Interviewer: The target is a phage family protein: MNDHTIEQEIQAKGLTAPRVTPADIEANIVGEHYFTASQAVEAVEGCVHEIGKSPDWGTLQLLTFCVLVLRNGFTVPGESYCADAERFDAETGRNEARKDAITKAWPLMVYALKERLAGQA

The starting binder is a 64-residue minibinder: MREERDFRLLSIRVERRDGSLYIFLTYEVDGRIFDIIFELDSDGNIYTYFNNYKIENRVIFFRR

Where do they meet?

Designer: The binder's strands lie across a largely nonpolar patch of target helices and strands, with charged Asp56, Glu79 and Lys104 alongside. All structures and binding effects here are computed, not measured. Each mutant faces the baseline, the best design so far.

Interviewer: Take L9Y with L40I. Binder Leu9 touches target Phe35 and Ala40, and Leu40 touches target Tyr81. Is this a predicted upgrade or downgrade?

Designer: A large downgrade, with no reliable binding pose. Tyrosine may crowd the site, or isoleucine's branching may fit poorly.

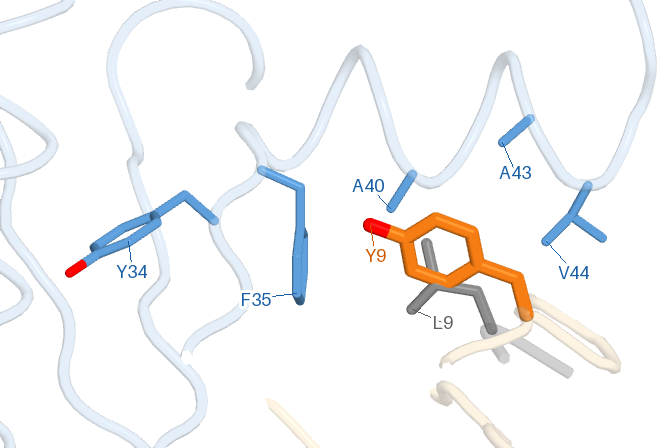
L9Y near target Phe35 and Ala40, with the old side chain gray, the new orange and target residues blue. Only one of the repeated predictions is pictured each time, with dashes for its possible hydrogen bonds; the text counts only contacts that most of the models share.

Interviewer: Next, F38Y with I46F. Phe38 contacts target Phe65, Pro77 and Glu79, and Ile46 contacts Glu79 and Tyr81. If I drop this mutant, do I miss a better binder?

Designer: No, predicted binding declines. Tyr38 hydrogen-bonds to Glu79 but loses Pro77, while Phe46 trades Tyr81 for Leu63. Binder Thr48 loses its bond to target Lys104, and Ile12 its contact with Cys47. The added bulk probably disturbs the fit.

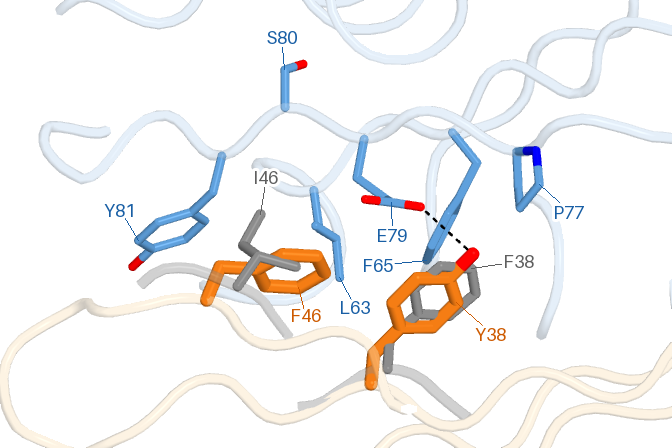
F38Y and I46F near target Phe65, Glu79 and Tyr81.

Interviewer: Phe7 rests against target His33, Phe35 and Val67, and Arg16 forms a salt bridge with target Asp56. What does F7Y with R16Q do?

Designer: Predicted binding becomes much weaker, and the placement is uncertain. Glutamine cannot form that salt bridge, and tyrosine may bury a hydroxyl.

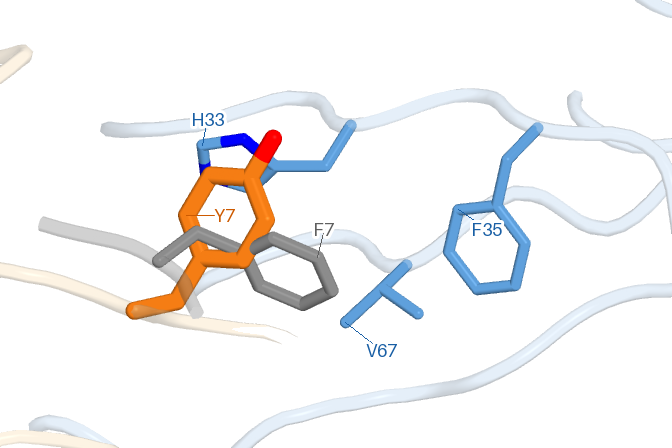
F7Y on the baseline pose, beside target His33, Phe35 and Val67.

Interviewer: Tyr27 touches target Val67 and hydrogen-bonds to Thr75, while Ile36 meets target Pro77. Does Y27F with I36V strengthen or weaken the modelled complex?

Designer: It weakens it. Phe27 keeps the packing without the hydrogen bond, and the shorter Val36 only grazes Pro77. Binder Ile12 also loses target Cys47. Any of these could matter.

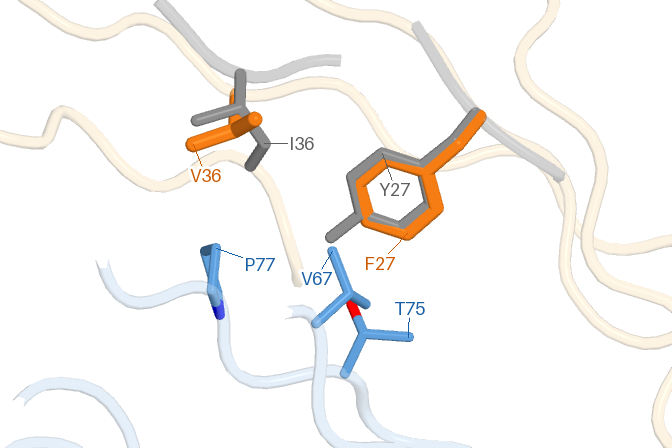
Y27F and I36V near target Val67, Thr75 and Pro77.

Interviewer: Ile12 sits against target Ala40, Val41, Val44 and Cys47, and Leu25 against Phe35. Is I12F with L25V an upgrade or a downgrade?

Designer: A predicted downgrade. Phe12 gains target Phe35, Ala37 and Phe65 but loses Cys47, and Val25 makes no lasting contact. The binder shifts, perhaps to accommodate the ring, and its Leu21 leaves target Thr59.

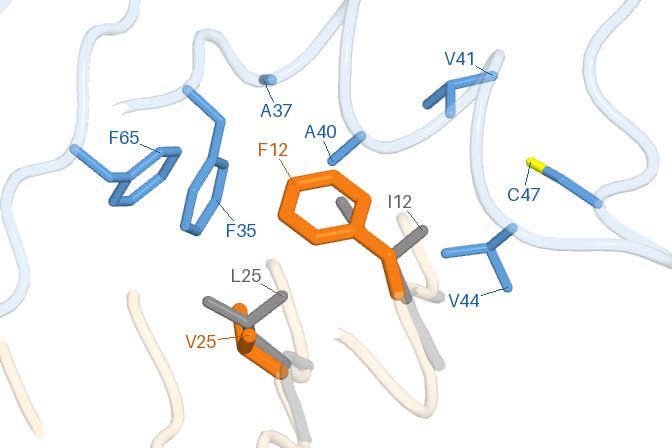
I12F and L25V near target Phe35, Ala40 and Phe65.

Interviewer: I12D changes that same isoleucine, and R64V replaces a loop arginine with no steady target contact. Would skipping them cost me a better binder?

Designer: No, predicted binding falls sharply, with no trustworthy pose. Burying aspartate's charge among nonpolar side chains is the likelier cause.

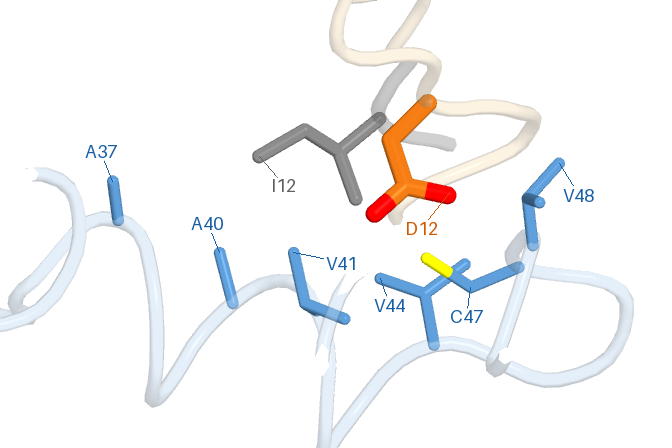
I12D on the baseline pose, near target Ala40, Val41 and Val44.

Interviewer: What follows from I23D with R64L? Ile23 nestles against target Leu60, Leu63 and Phe65, while Arg64 holds nothing on the target.

Designer: Much weaker predicted binding, and no dependable placement. Aspartate would give up its surrounding water without finding a charged partner.

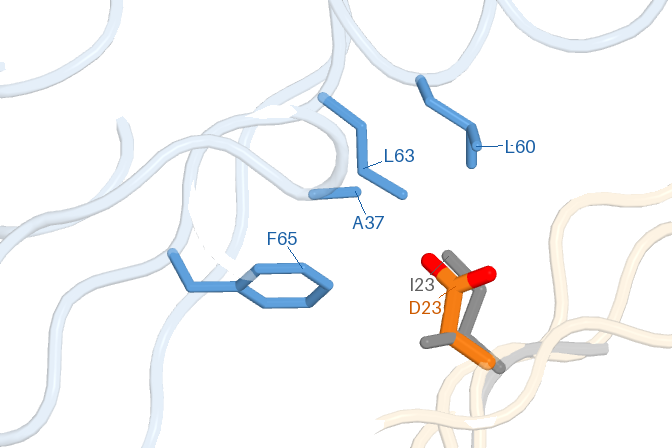
I23D on the baseline pose, near target Leu60, Leu63 and Phe65.

Interviewer: Val14 touches target Ile51 and Leu60, and Leu9 touches Phe35 and Ala40. Does L9Q with V14F strengthen or weaken the complex?

Designer: It weakens it greatly in the prediction, leaving the pose unresolved. Glutamine may be too polar there, or phenylalanine too large.

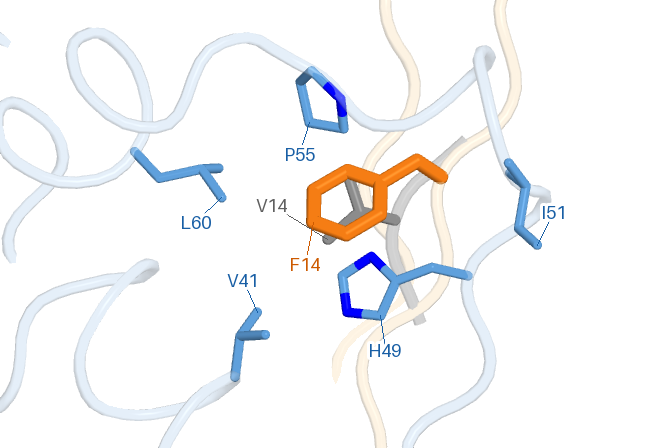
V14F near target Ile51 and Leu60.

Interviewer: F7I removes the ring beside target Phe35, and V14M lengthens the side chain facing target Leu60. Upgrade or downgrade?

Designer: A large predicted downgrade, without a convincing pose. Both replacements are nonpolar, so shape probably matters too.

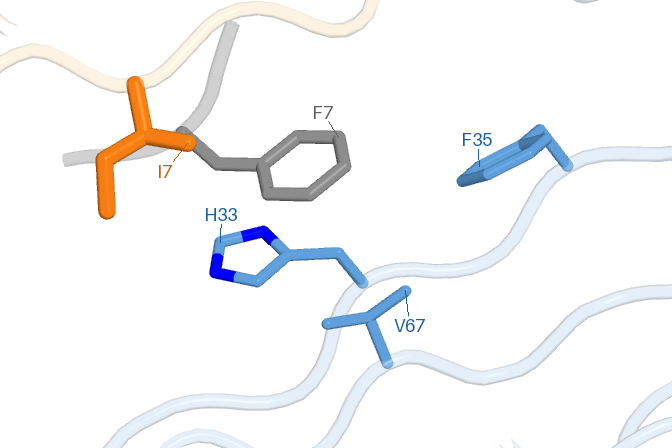
F7I on the baseline pose, near target His33, Phe35 and Val67.

Interviewer: L9A shortens the leucine on target Phe35, and F34K replaces a ring lying on target Thr75. If I discard this mutant, am I losing a better binder?

Designer: No, expected binding drops steeply and no clear pose emerges. Alanine may leave a gap, while lysine swaps a flat surface for a flexible, charged chain.

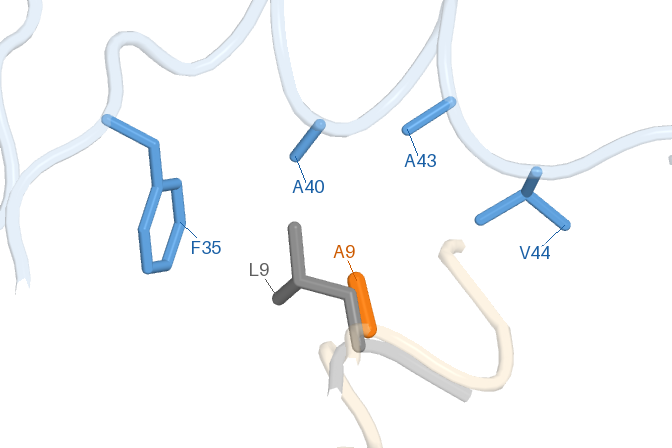
L9A near target Phe35 and Ala40.

Interviewer: Phe7 and Leu25 both touch target Phe35. What is the consequence of F7H with L25I?

Designer: Predicted binding becomes far weaker, and the arrangement is doubtful. Histidine's smaller, polar ring may suit this spot poorly, though the edits aren't separated.

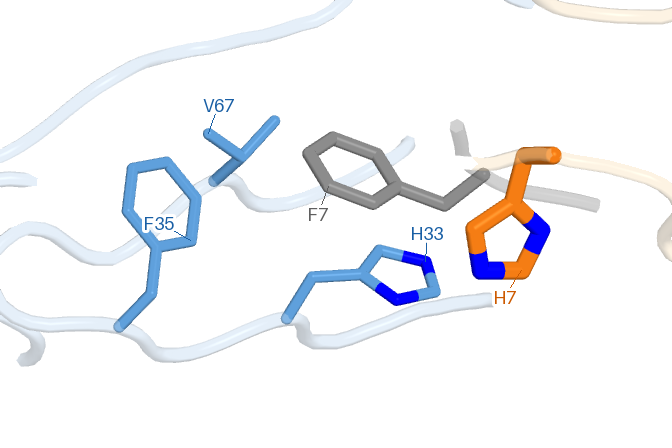
F7H on the baseline pose, near target His33, Phe35 and Val67.

Interviewer: L21T changes a leucine against target Asp56 and Thr59, and F38Y returns at the ring on Phe65, Pro77 and Glu79. Stronger complex or weaker?

Designer: Far weaker, as modelled, with no credible pose. The earlier F38Y mutant keeps a pose, so threonine's shorter reach may contribute.

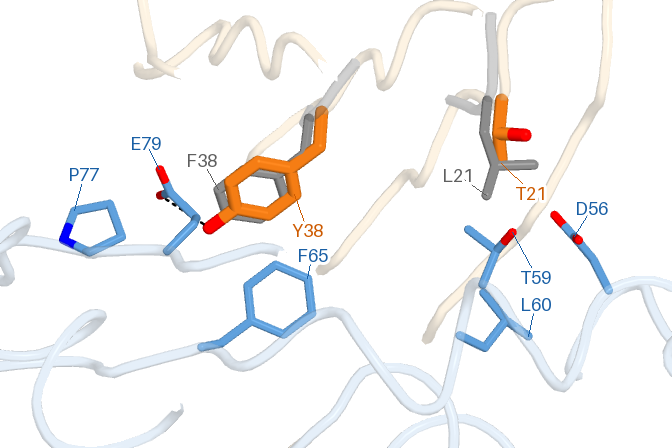
L21T and F38Y near target Asp56, Thr59, Phe65 and Glu79.

Interviewer: L9H with L21Q replaces the leucines on target Phe35 and Thr59, respectively. Is that a step up or down?

Designer: A long step down in predicted binding, with the placement unsettled. Both edits put polar groups where leucine supplies nonpolar packing.

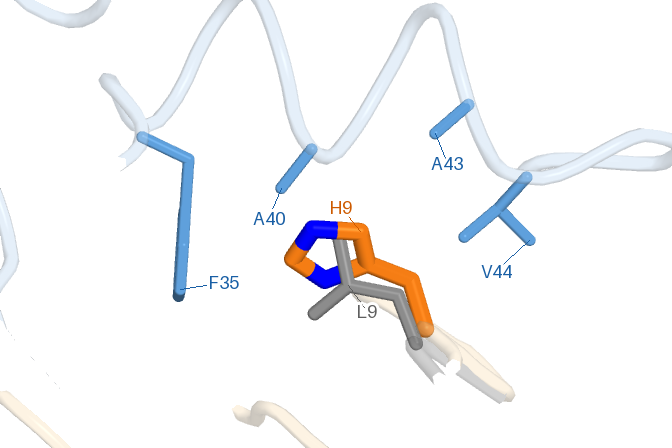
L9H near target Phe35 and Ala40.

Interviewer: I'm tempted to drop L9R with Y27Q, which replaces the leucine on target Phe35 and the tyrosine bonded to target Thr75. Would I miss a better binder?

Designer: No, predicted binding is far poorer, and the pose cannot be trusted. Arginine brings charge to a nonpolar spot, and glutamine lacks tyrosine's broad ring.

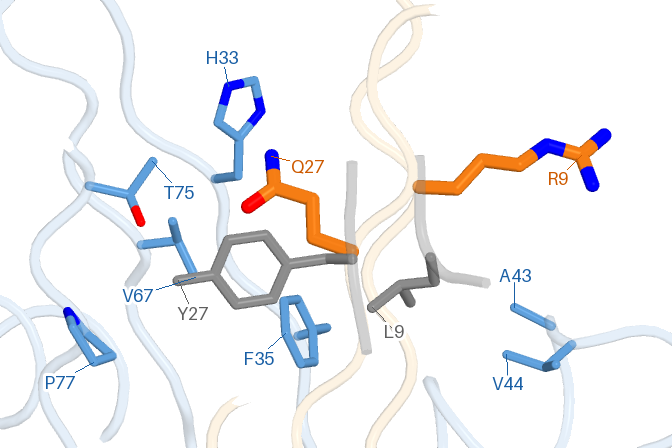
L9R and Y27Q on the baseline pose, near target Phe35 and Thr75.

Interviewer: Back to Ile12, on the target's Ala40 helix, and Leu25, on its Phe35. What does I12F with L25I do?

Designer: Predicted binding weakens. Phe12 gains target Phe35, Ala37 and Phe65 but loses Val44, and Ile25 moves to Phe65. The binder shifts again, its Val14 reaching target His49 and its Leu21 leaving Thr59. The ring may be displacing it.

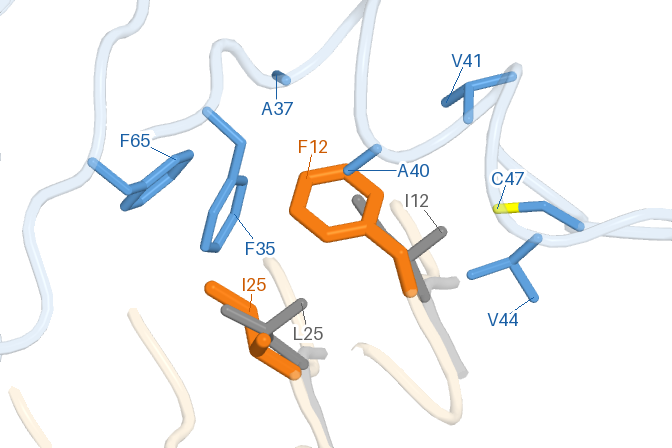
I12F and L25I near target Phe35, Val41 and Phe65.

Interviewer: Phe38 covers target Phe65, Pro77 and Glu79, and Thr48 hydrogen-bonds to Glu79 and Lys104. Does F38V with T48S strengthen or weaken the complex?

Designer: It strengthens it in the prediction, so this becomes the baseline. Val38 keeps Phe65 and Glu79, and Ser48 preserves the hydrogen bonds. Binder Leu25 gains target Phe65, and Phe34 gains Phe74. Less bulk may let the strands settle better, though neither edit is isolated.

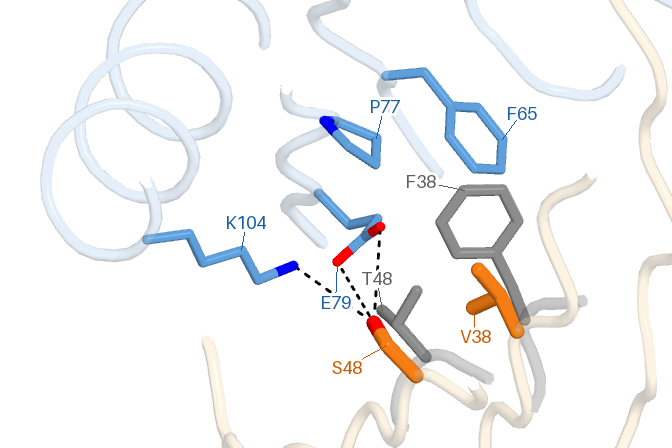
F38V and T48S near target Phe65, Glu79 and Lys104.

Interviewer: In this baseline, Leu25 touches target Phe35 and Phe65, while Phe50 no longer has a steady contact. Is L25I with F50L an upgrade or a downgrade?

Designer: A predicted upgrade, and both edits carry forward. Ile25 keeps only Phe65, and Leu50 has no stable target contact. Binder Ile60 and Phe61 lose target Ser80 and Ala83, so contacts don't explain the gain. Isoleucine's preference for strands might help, but L25I also appears in poorer mutants.

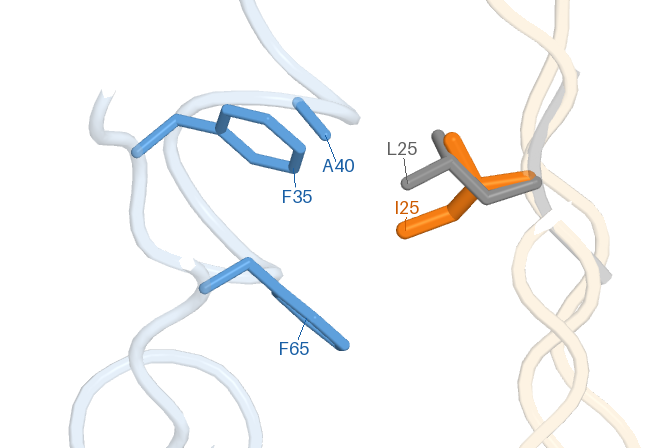
L25I near target Phe35, Ala40 and Phe65.

Interviewer: Now I12F with N52G. Ile12 still meets target Ala40, Val41, Val44 and Cys47, and the loop residue Asn52 has no regular partner on the target. Would dropping this mutant forfeit a better binder?

Designer: No, predicted binding declines. Phe12 trades Val44 and Cys47 for Ala37, Ile51 and Leu60, and Gly52 gains nothing. Binder Val14 loses target Leu60, and Leu21 again loses Thr59. That recurring loss suggests the ring pushes neighboring side chains away.

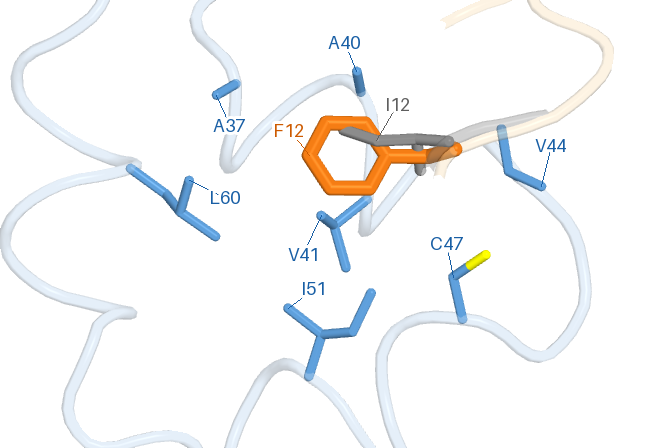
I12F near target Val41, Ile51 and Leu60.

Interviewer: Which design is best overall?

Designer: The one carrying L25I, F38V, T48S and F50L, with a confidently modelled interface and far better predicted binding than the start: MREERDFRLLSIRVERRDGSLYIFITYEVDGRIFDIIVELDSDGNIYSYLNNYKIENRVIFFRR

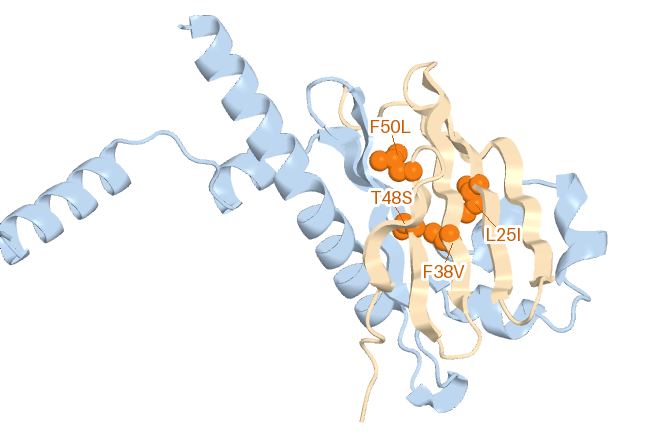
The final complex, with the target pale blue, the binder pale orange and the changed side chains as orange spheres.

Interviewer: So what does this target want?

Designer: The predictions favor well-fitted nonpolar side chains, though paired edits limit what we know about each position. Keep binder Phe7 and Leu9 against target Phe35, Ile12 against the Ala40 helix, and Val14 and Ile23 against Leu60. Keep Leu21 on Thr59, and Phe34 and Ile36 around Thr75 and Pro77. Compact, branched residues at binder positions 25 and 38 appear to suit target Phe65.

The favored polar links run from binder Arg16 to target Asp56, from Tyr27 to Thr75, and from a small hydroxyl side chain at 48 to Glu79 and Lys104. Avoid charged or polar groups in the nonpolar patch, and extra bulk at binder positions 12, 14 and 38, where a ring's new contacts may cost others nearby.